# Changing a minibinder against a Roseobacter LytTR family protein

The target is a LytTR family DNA-binding domain-containing protein from an unclassified Roseobacter.

Target sequence: MPDVVFLRRLPDELGKDLVHVSADGHYLDVATHLGQERILMRFSDALAELDGYEGVRVHRSHWVALDAIVAVEQTGRRVFVILSDGHRVPVSQAHQPALTEHGFQV

Starting binder: MRRIGPVTKRAVRRLRRVKRDFLRRGGVDTERLDVLMRELERALERGDVELFVETNRKFRKFYEEFLRARRARRRR

In silico complex, binder last:
């Protein structure tokens, strides 16, 4: 069982299967396979606490779980990941190499 | 021009794990869960991301109904 520190912040009803963490000011929107939770926390602190969870930062404001990525969408130069919850998350140019390192076609 | 890459085996395995988690939690309408899970698996196998997204919205609504029912039982 992974001892990822970030998961301790989630209520039991959300489970431990992360999909997406996105920043909105001083708040994070956190999605799991069971729902969503809004947490007062800086994104940089969350990234540190997500150490050990199989995921990747795809944007200055977005972190996604690797197994939540259903497909990669490309429209012109724009790249998105399609997540298991149906959300389309933009992948910035700076973070595209992180996806290719994990075996995704970009 | 829009291009959508291949569906990952990780996504399919995650979907099966999600189903097991629902069944473990109990009190779920298993027939409806099975229908939705088969639709999601079919969409992923066909690479039909639009169908996947639409069926996933149905799945999330199903889960919200499940949580409401579970909370009502706990208030007794």
């Amino acid at each position: 069982m992974p001892d990822v520190v970030f998961l301790r912040r989630l209520p039991d009803e959300l489970g431990k299967d992360l999909v997406h963490v996105s920043a909105d000011g001083h708040y994070l929107d956190v999605a799991t396979h069971l729902g969503q939770e809004r947490i007062l926390m800086r994104f940089s602190d969350a990234l540190a606490e997500l150490d050990g969870y199989e995921g990747v930062r795809v944007h200055r404001s977005h972190w996604v779980a690797l197994d939540a990525i259903v497909a990669v969408e490309q429209t012109g130069r724009r790249v998105f990941v399609i997540l298991s919850d149906g959300h389309r998350v933009p992948v910035s140019q700076a973070h595209q190499p992180a996806l290719t390192e994990h075996g995704f076609q970009v | 021009m829009r291009r959508i890459g291949p569906v990952t085996k990780r996504a399919v395995r995650r979907l099966r794990r999600v189903k097991r988690d629902f069944l473990r939690r109990g009190g779920v309408d298993t027939e409806r869960l099975d229908v939705l899970m088969r639709e999601l698996e079919r969409a992923l196998e066909r690479g039909d991301v639009e169908l996947f997204v639409e069926t996933n919205r149905k799945f999330r609504k199903f889960y919200e109904e499940f949580l409401r029912a579970r909370r009502a039982r706990r208030r007794r």

Nothing here is measured: all structures and effects on binding are model predictions.

## The first helix and the loop before it

What follows from R14→E and V18→K in the binder's first helix? Computed binding holds about level, and the starting design remains the baseline. E14 keeps a hydrogen bond to target S84 but loses the arginine's salt bridges to target D17 and D67, while K18 still rests on target H33. The binder's R10 and R13 now pair with that D67, which may compensate.

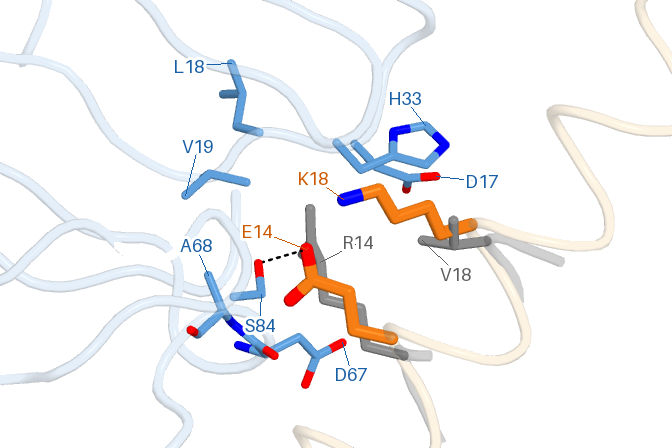
R14→E and V18→K near target D17, H33, D67 and S84, with old side chains gray, new ones orange and target residues blue. In every panel, a dashed line is a polar contact in that particular model; the text counts only contacts that most of the models share.

How does a mutant with G5→T in the loop and R25→Q in the first helix fare? Computed binding goes up, making it the baseline. T5 retains glycine's backbone hydrogen bond to target V72, and Q25 lets go of target L34. Binder V7 takes over the backbone bond to target V70 from T8 and gains packing nearby. Threonine favors extended backbones and may suit this strand pairing, though neither change is tested alone.

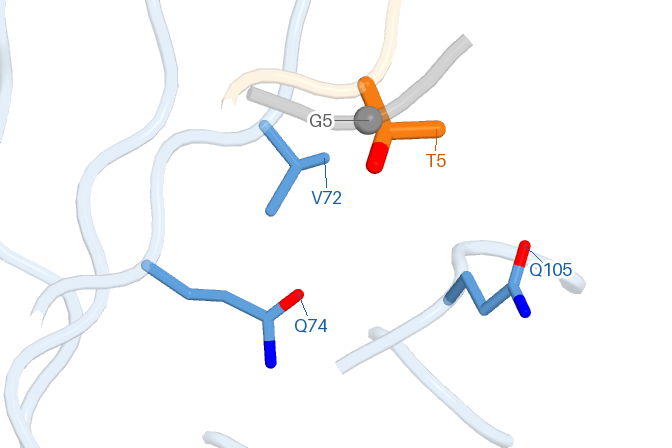
G5→T beside target V72, Q74 and Q105.

## The helical face

What if the first helix takes V18→S and the third F52→L? Computed binding falls sharply, leaving no reliable bound structure. In the baseline, V18 touches target H33 and F52 covers target V70 and S84. Both replacements are smaller, so lost nonpolar packing is a plausible cause.

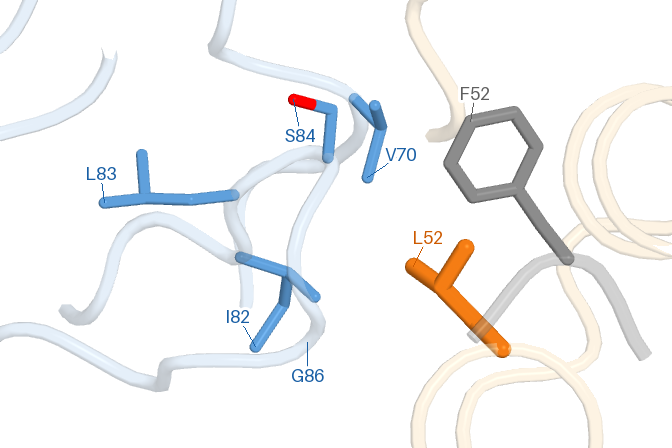
F52→L near target V70, I82 and S84.

And D21→Y in the first helix with Y63→W in the third? This mutant's computed binding goes down. Y21 removes a like charge near target D17 and joins W63 and binder F22 against target L34, but binder F59 loses that leucine. Lacking tyrosine's hydroxyl, W63 also gives up the hydrogen bond to target E13's backbone. The added bulk may simply displace useful contacts.

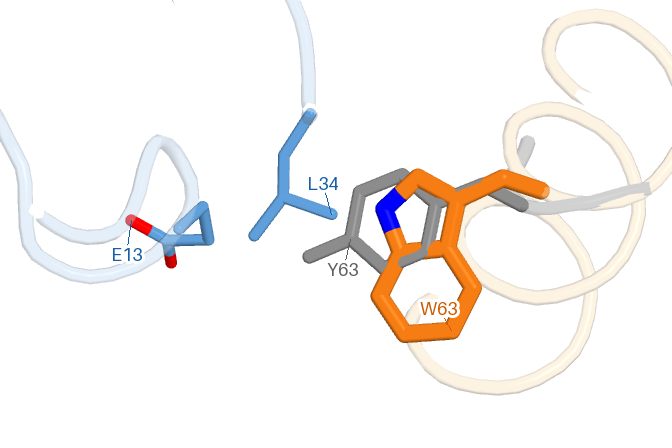
Y63→W with target E13 and L34.

What happens when F52→L is paired with R10→N in the first helix? Down goes computed binding. N10 still touches target D67 but loses arginine's reach to target L66 and the H102 backbone. L52 keeps target V70 without S84. Both leucine mutants do poorly, suggesting that the ring fits better, although each carries another change.

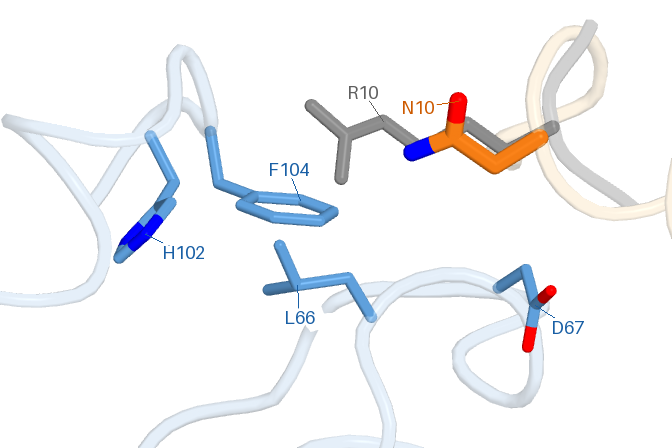
R10→N among target L66, D67, H102 and F104.

How about L44→V in the second helix and R60→S in the third? They lower computed binding. V44 no longer reaches target V70, and S60 trades a salt bridge with target D85 for a hydrogen bond to its backbone. Both positions may need longer side chains to span the gap.

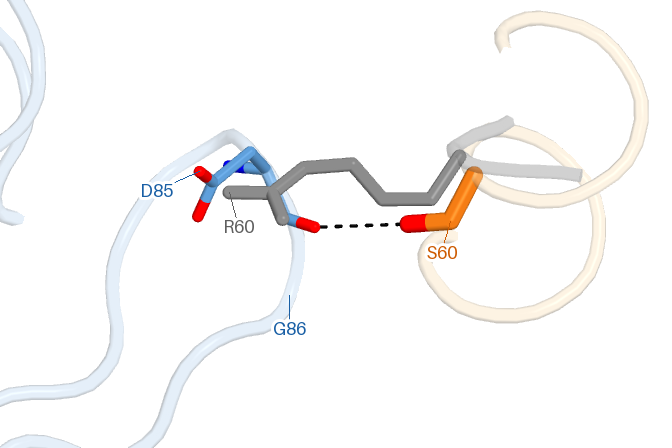
R60→S near target D85 and G86, with the old binder laid onto the new pose.

Where do L44→T and the third-helix change V49→I lead? Computed binding drops steeply, and the model cannot place the binder with confidence. Baseline L44 meets target V70, while V49 sits on target A71 and I82. A short polar residue and a bulkier neighbor could each upset this nonpolar patch.

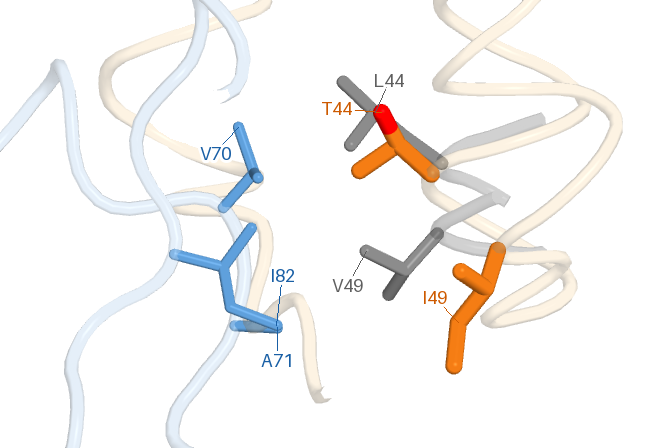
V49→I and L44→T near target V70, A71 and I82, with the mutant laid onto the baseline's pose.

## The opening strand and loop

What do T5→Y and P6→I do in the loop? Computed binding goes down. I6 packs against target V72 and F104, where proline only grazed the surface, but Y5 loses the backbone hydrogen bond to target V72. The extra packing apparently cannot make up for disturbed strand pairing.

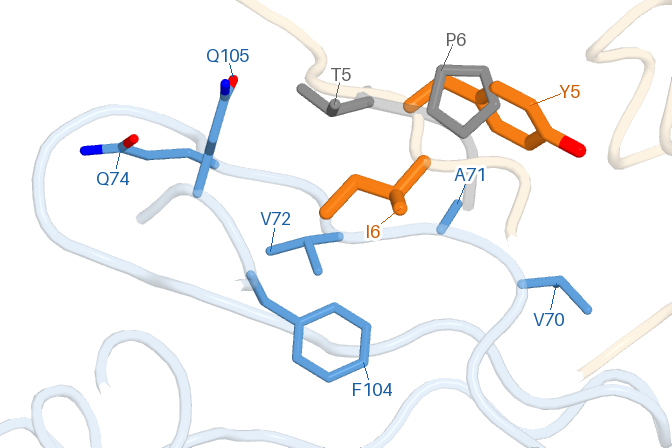
T5→Y and P6→I along target V70, A71, V72 and F104.

What about R3→W in the strand with L15→V in the first helix? The result is a large fall in computed binding, with no dependable complex. R3 pairs with target Q74 through its backbone, which tryptophan could also do, and L15 has no lasting target contact. The contacts do not explain this loss.

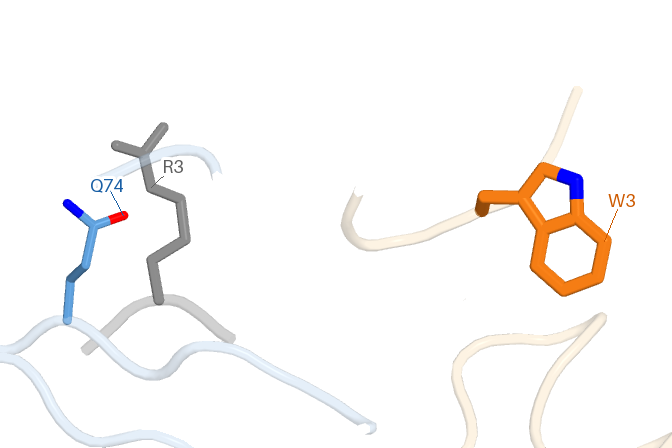
R3→W beside target Q74, with the mutant laid onto the baseline's pose.

How does the loop respond to T5→I and V7→F? Computed binding declines. Backbone bonds to target V72 and V70 survive, and I5 adds contact with target Q105. However, F7 packs only on target F104, whereas valine also fitted against target I69, V70 and A71. A ring may be too large to lie along this strand.

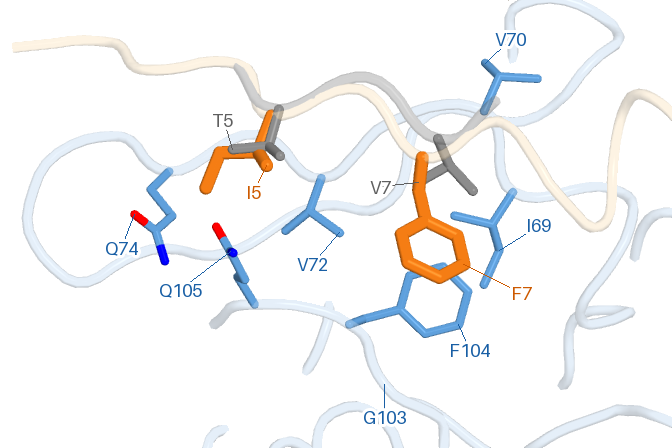
V7→F and T5→I near target I69, V70, V72, F104 and Q105.

What comes of R3→K in the strand and E54→R in the third helix? Computed binding again goes down. K3 preserves the backbone bond to target Q74, and position 54 stays off the target. Elsewhere, binder R10 loses target H102 and binder F59 loses target L34, but the contacts show no direct link to either change.

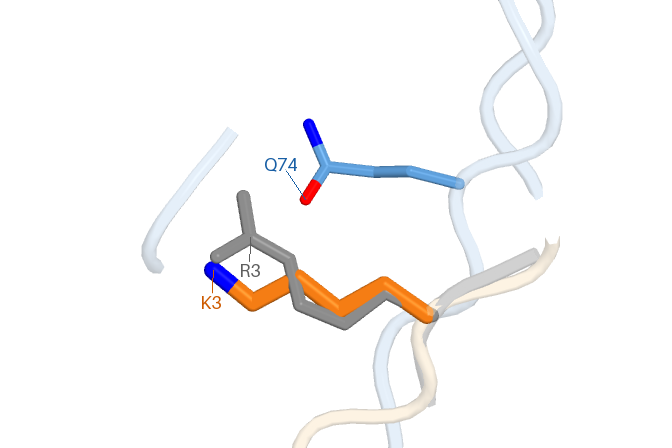
R3→K beside target Q74.

## Around target H33 and D85

What is the effect of F59→H and Y63→F in the third helix? The mutant goes down in computed binding. F59 had covered target H33 and L34, while Y63 had touched that leucine and hydrogen-bonded to target E13's backbone. Neither replacement keeps a stable contact, suggesting that this edge prefers a nonpolar ring at 59 and tyrosine's hydroxyl at 63.

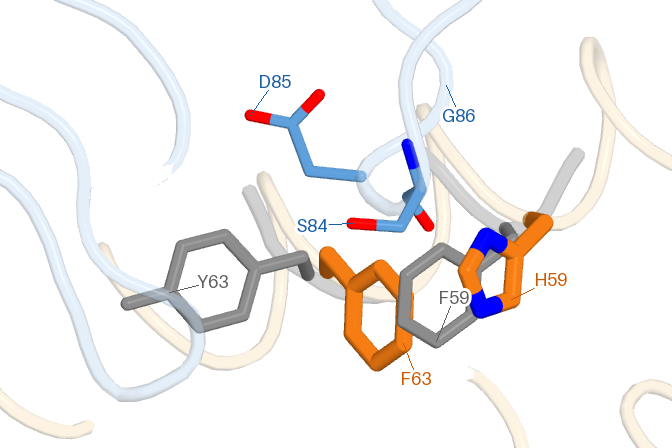
F59→H and Y63→F with target S84, D85 and G86, the old binder laid onto the new pose.

How do F22→V in the first helix and N56→F in the third play out? Computed binding goes up greatly, and this mutant becomes the baseline. F56 exchanges a hydrogen bond to target S84's backbone for packing across target H33, S84 and D85. V22 touches target L34, which F22 was not contacting, and binder R14 shifts into a salt bridge with target D17. A broad ring plausibly fills space that asparagine left open, though the two changes cannot be separated.

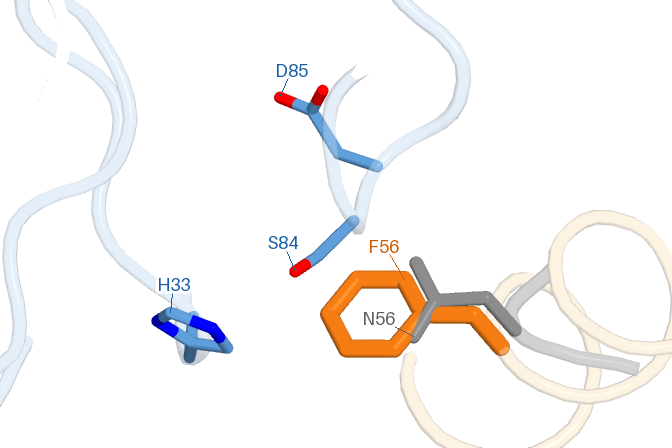
N56→F against target H33, S84 and D85.

What if the first helix carries R14→K and R16→I? Computed binding plunges, and no trustworthy arrangement emerges. Baseline R14 bridges target D17 and D67 and lies on target H33, while R16 makes no regular contact. Lysine may not span both acids as arginine does. Yet the earlier baseline tolerated glutamate at 14, so the loss may depend on context or on I16.

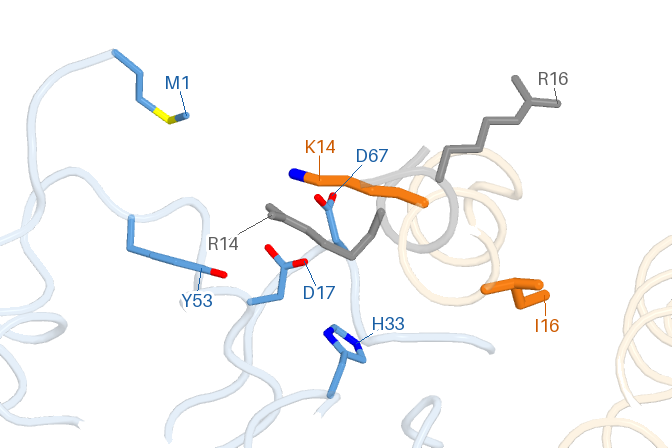
R14→K and R16→I near target D17, H33, Y53 and D67.

And K19→M in the first helix with V53→I in the third? Up goes computed binding, giving a new baseline. Position 19 stays clear of the target, while I53 rests on target G86 as valine did, perhaps filling more room beside a residue without a side chain. The loop also resettles: binder T5 and T8 gain hydrogen bonds to the target backbone at V72 and I69, while binder V7 loses contacts.

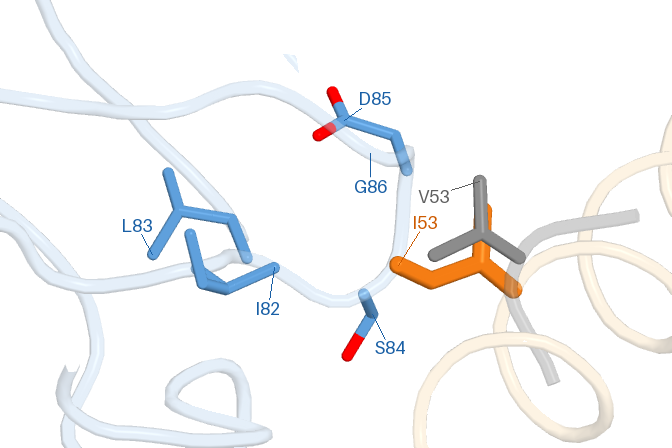
V53→I near target I82, S84, D85 and G86.

What do A11→L in the first helix and R60→Q in the third bring? Computed binding goes far down. L11 leaves alanine's place on target V70 for target H33, and the loop loses those new hydrogen bonds. R60 had bonded to the backbone of target T32 and H33 and lain across L34 and G35; Q60 keeps only the H33 bond. Crowding at 11 and shorter reach at 60 could both contribute.

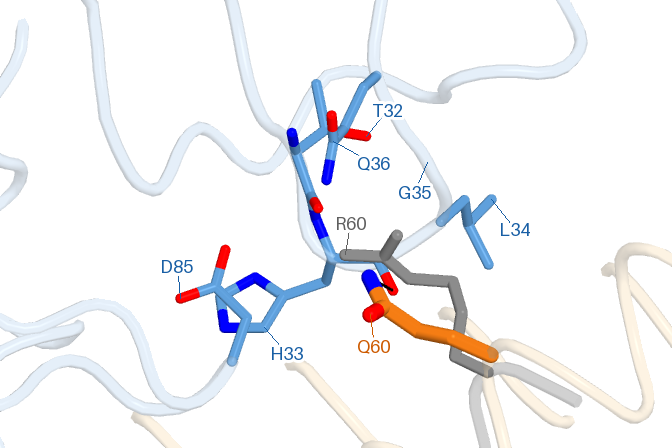
R60→Q beside target T32, H33, L34 and G35.

How does the third helix take F56→L and R60→K? Computed binding sinks a long way. L56 retains only target S84, and K60 touches target H33 without arginine's backbone hydrogen bonds. Binder Y63 also loses its bond to target E13. Keeping nonpolar character and positive charge seems insufficient where flat, broad side chains fitted.

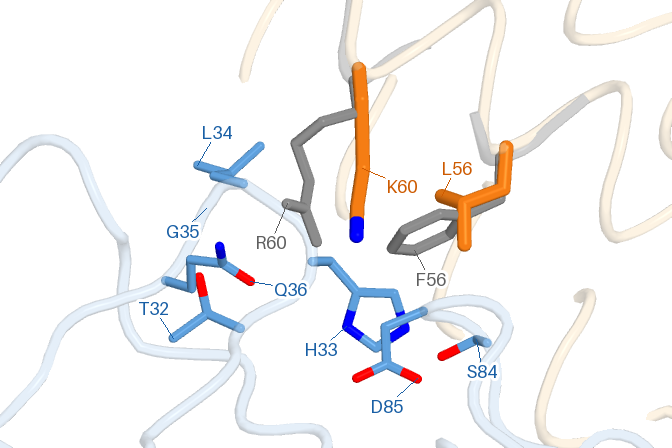
R60→K and F56→L near target T32, H33, S84 and D85.

What happens when A11→L is combined with V49→I? Computed binding goes down heavily. L11 now touches target V70 and S84, while I49 keeps target V70 but loses A71. The binder's I4 also leaves target A71, and T5 loses a bond to target V72. Each change appears in another much poorer mutant, hinting at little spare room here, though neither is isolated.

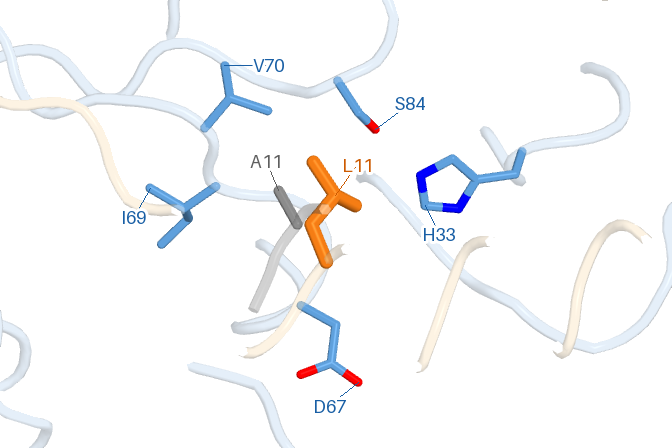
A11→L among target H33, D67, V70 and S84.

## What this target asks of a binder

The best design carries G5→T, K19→M, F22→V, R25→Q, V53→I and N56→F. Its computed binding is far above the start's, with a confidently modelled interface.

Final binder: MRRITPVTKRAVRRLRRVMRDVLRQGGVDTERLDVLMRELERALERGDVELFIETFRKFRKFYEEFLRARRARRRR

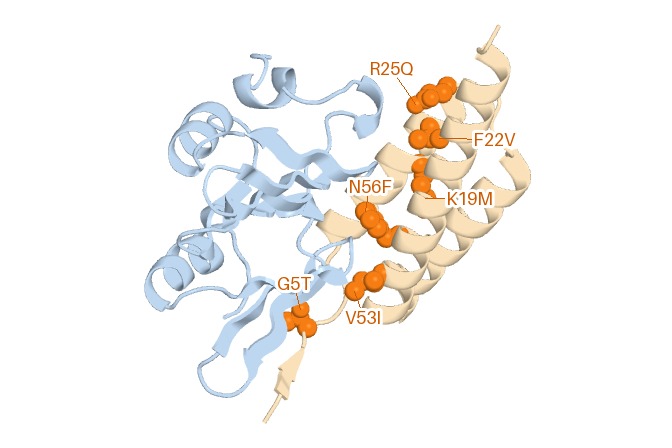
The final complex, with the target pale blue, the binder pale orange and side chains that differ from the start as orange spheres.

Every mutant pairs two changes, so preferences at single positions are inferences. The predictions favor a binder whose opening residues pair backbone to backbone with the target strand from V70 to Q74, with compact T5 and V7. Around target V70 and A71, they favor small A11 and V49 alongside the larger L44 and F52.

Across the helical face, they favor F56 over target H33, S84 and D85, I53 on target G86, and F59 and Y63 on target L34, with the tyrosine hydroxyl reaching target E13's backbone. Arginine suits position 60, where it bonds to the target backbone at T32 and H33. Binder R10 and R14 complement the acidic patch around target D17 and D67, although R14 proves replaceable in one mutant.

The predictions argue against rings at binder positions 5 and 7, extra bulk at 11 and 49, smaller side chains at 44, 52 and 56, and assuming that lysine can stand in for arginine.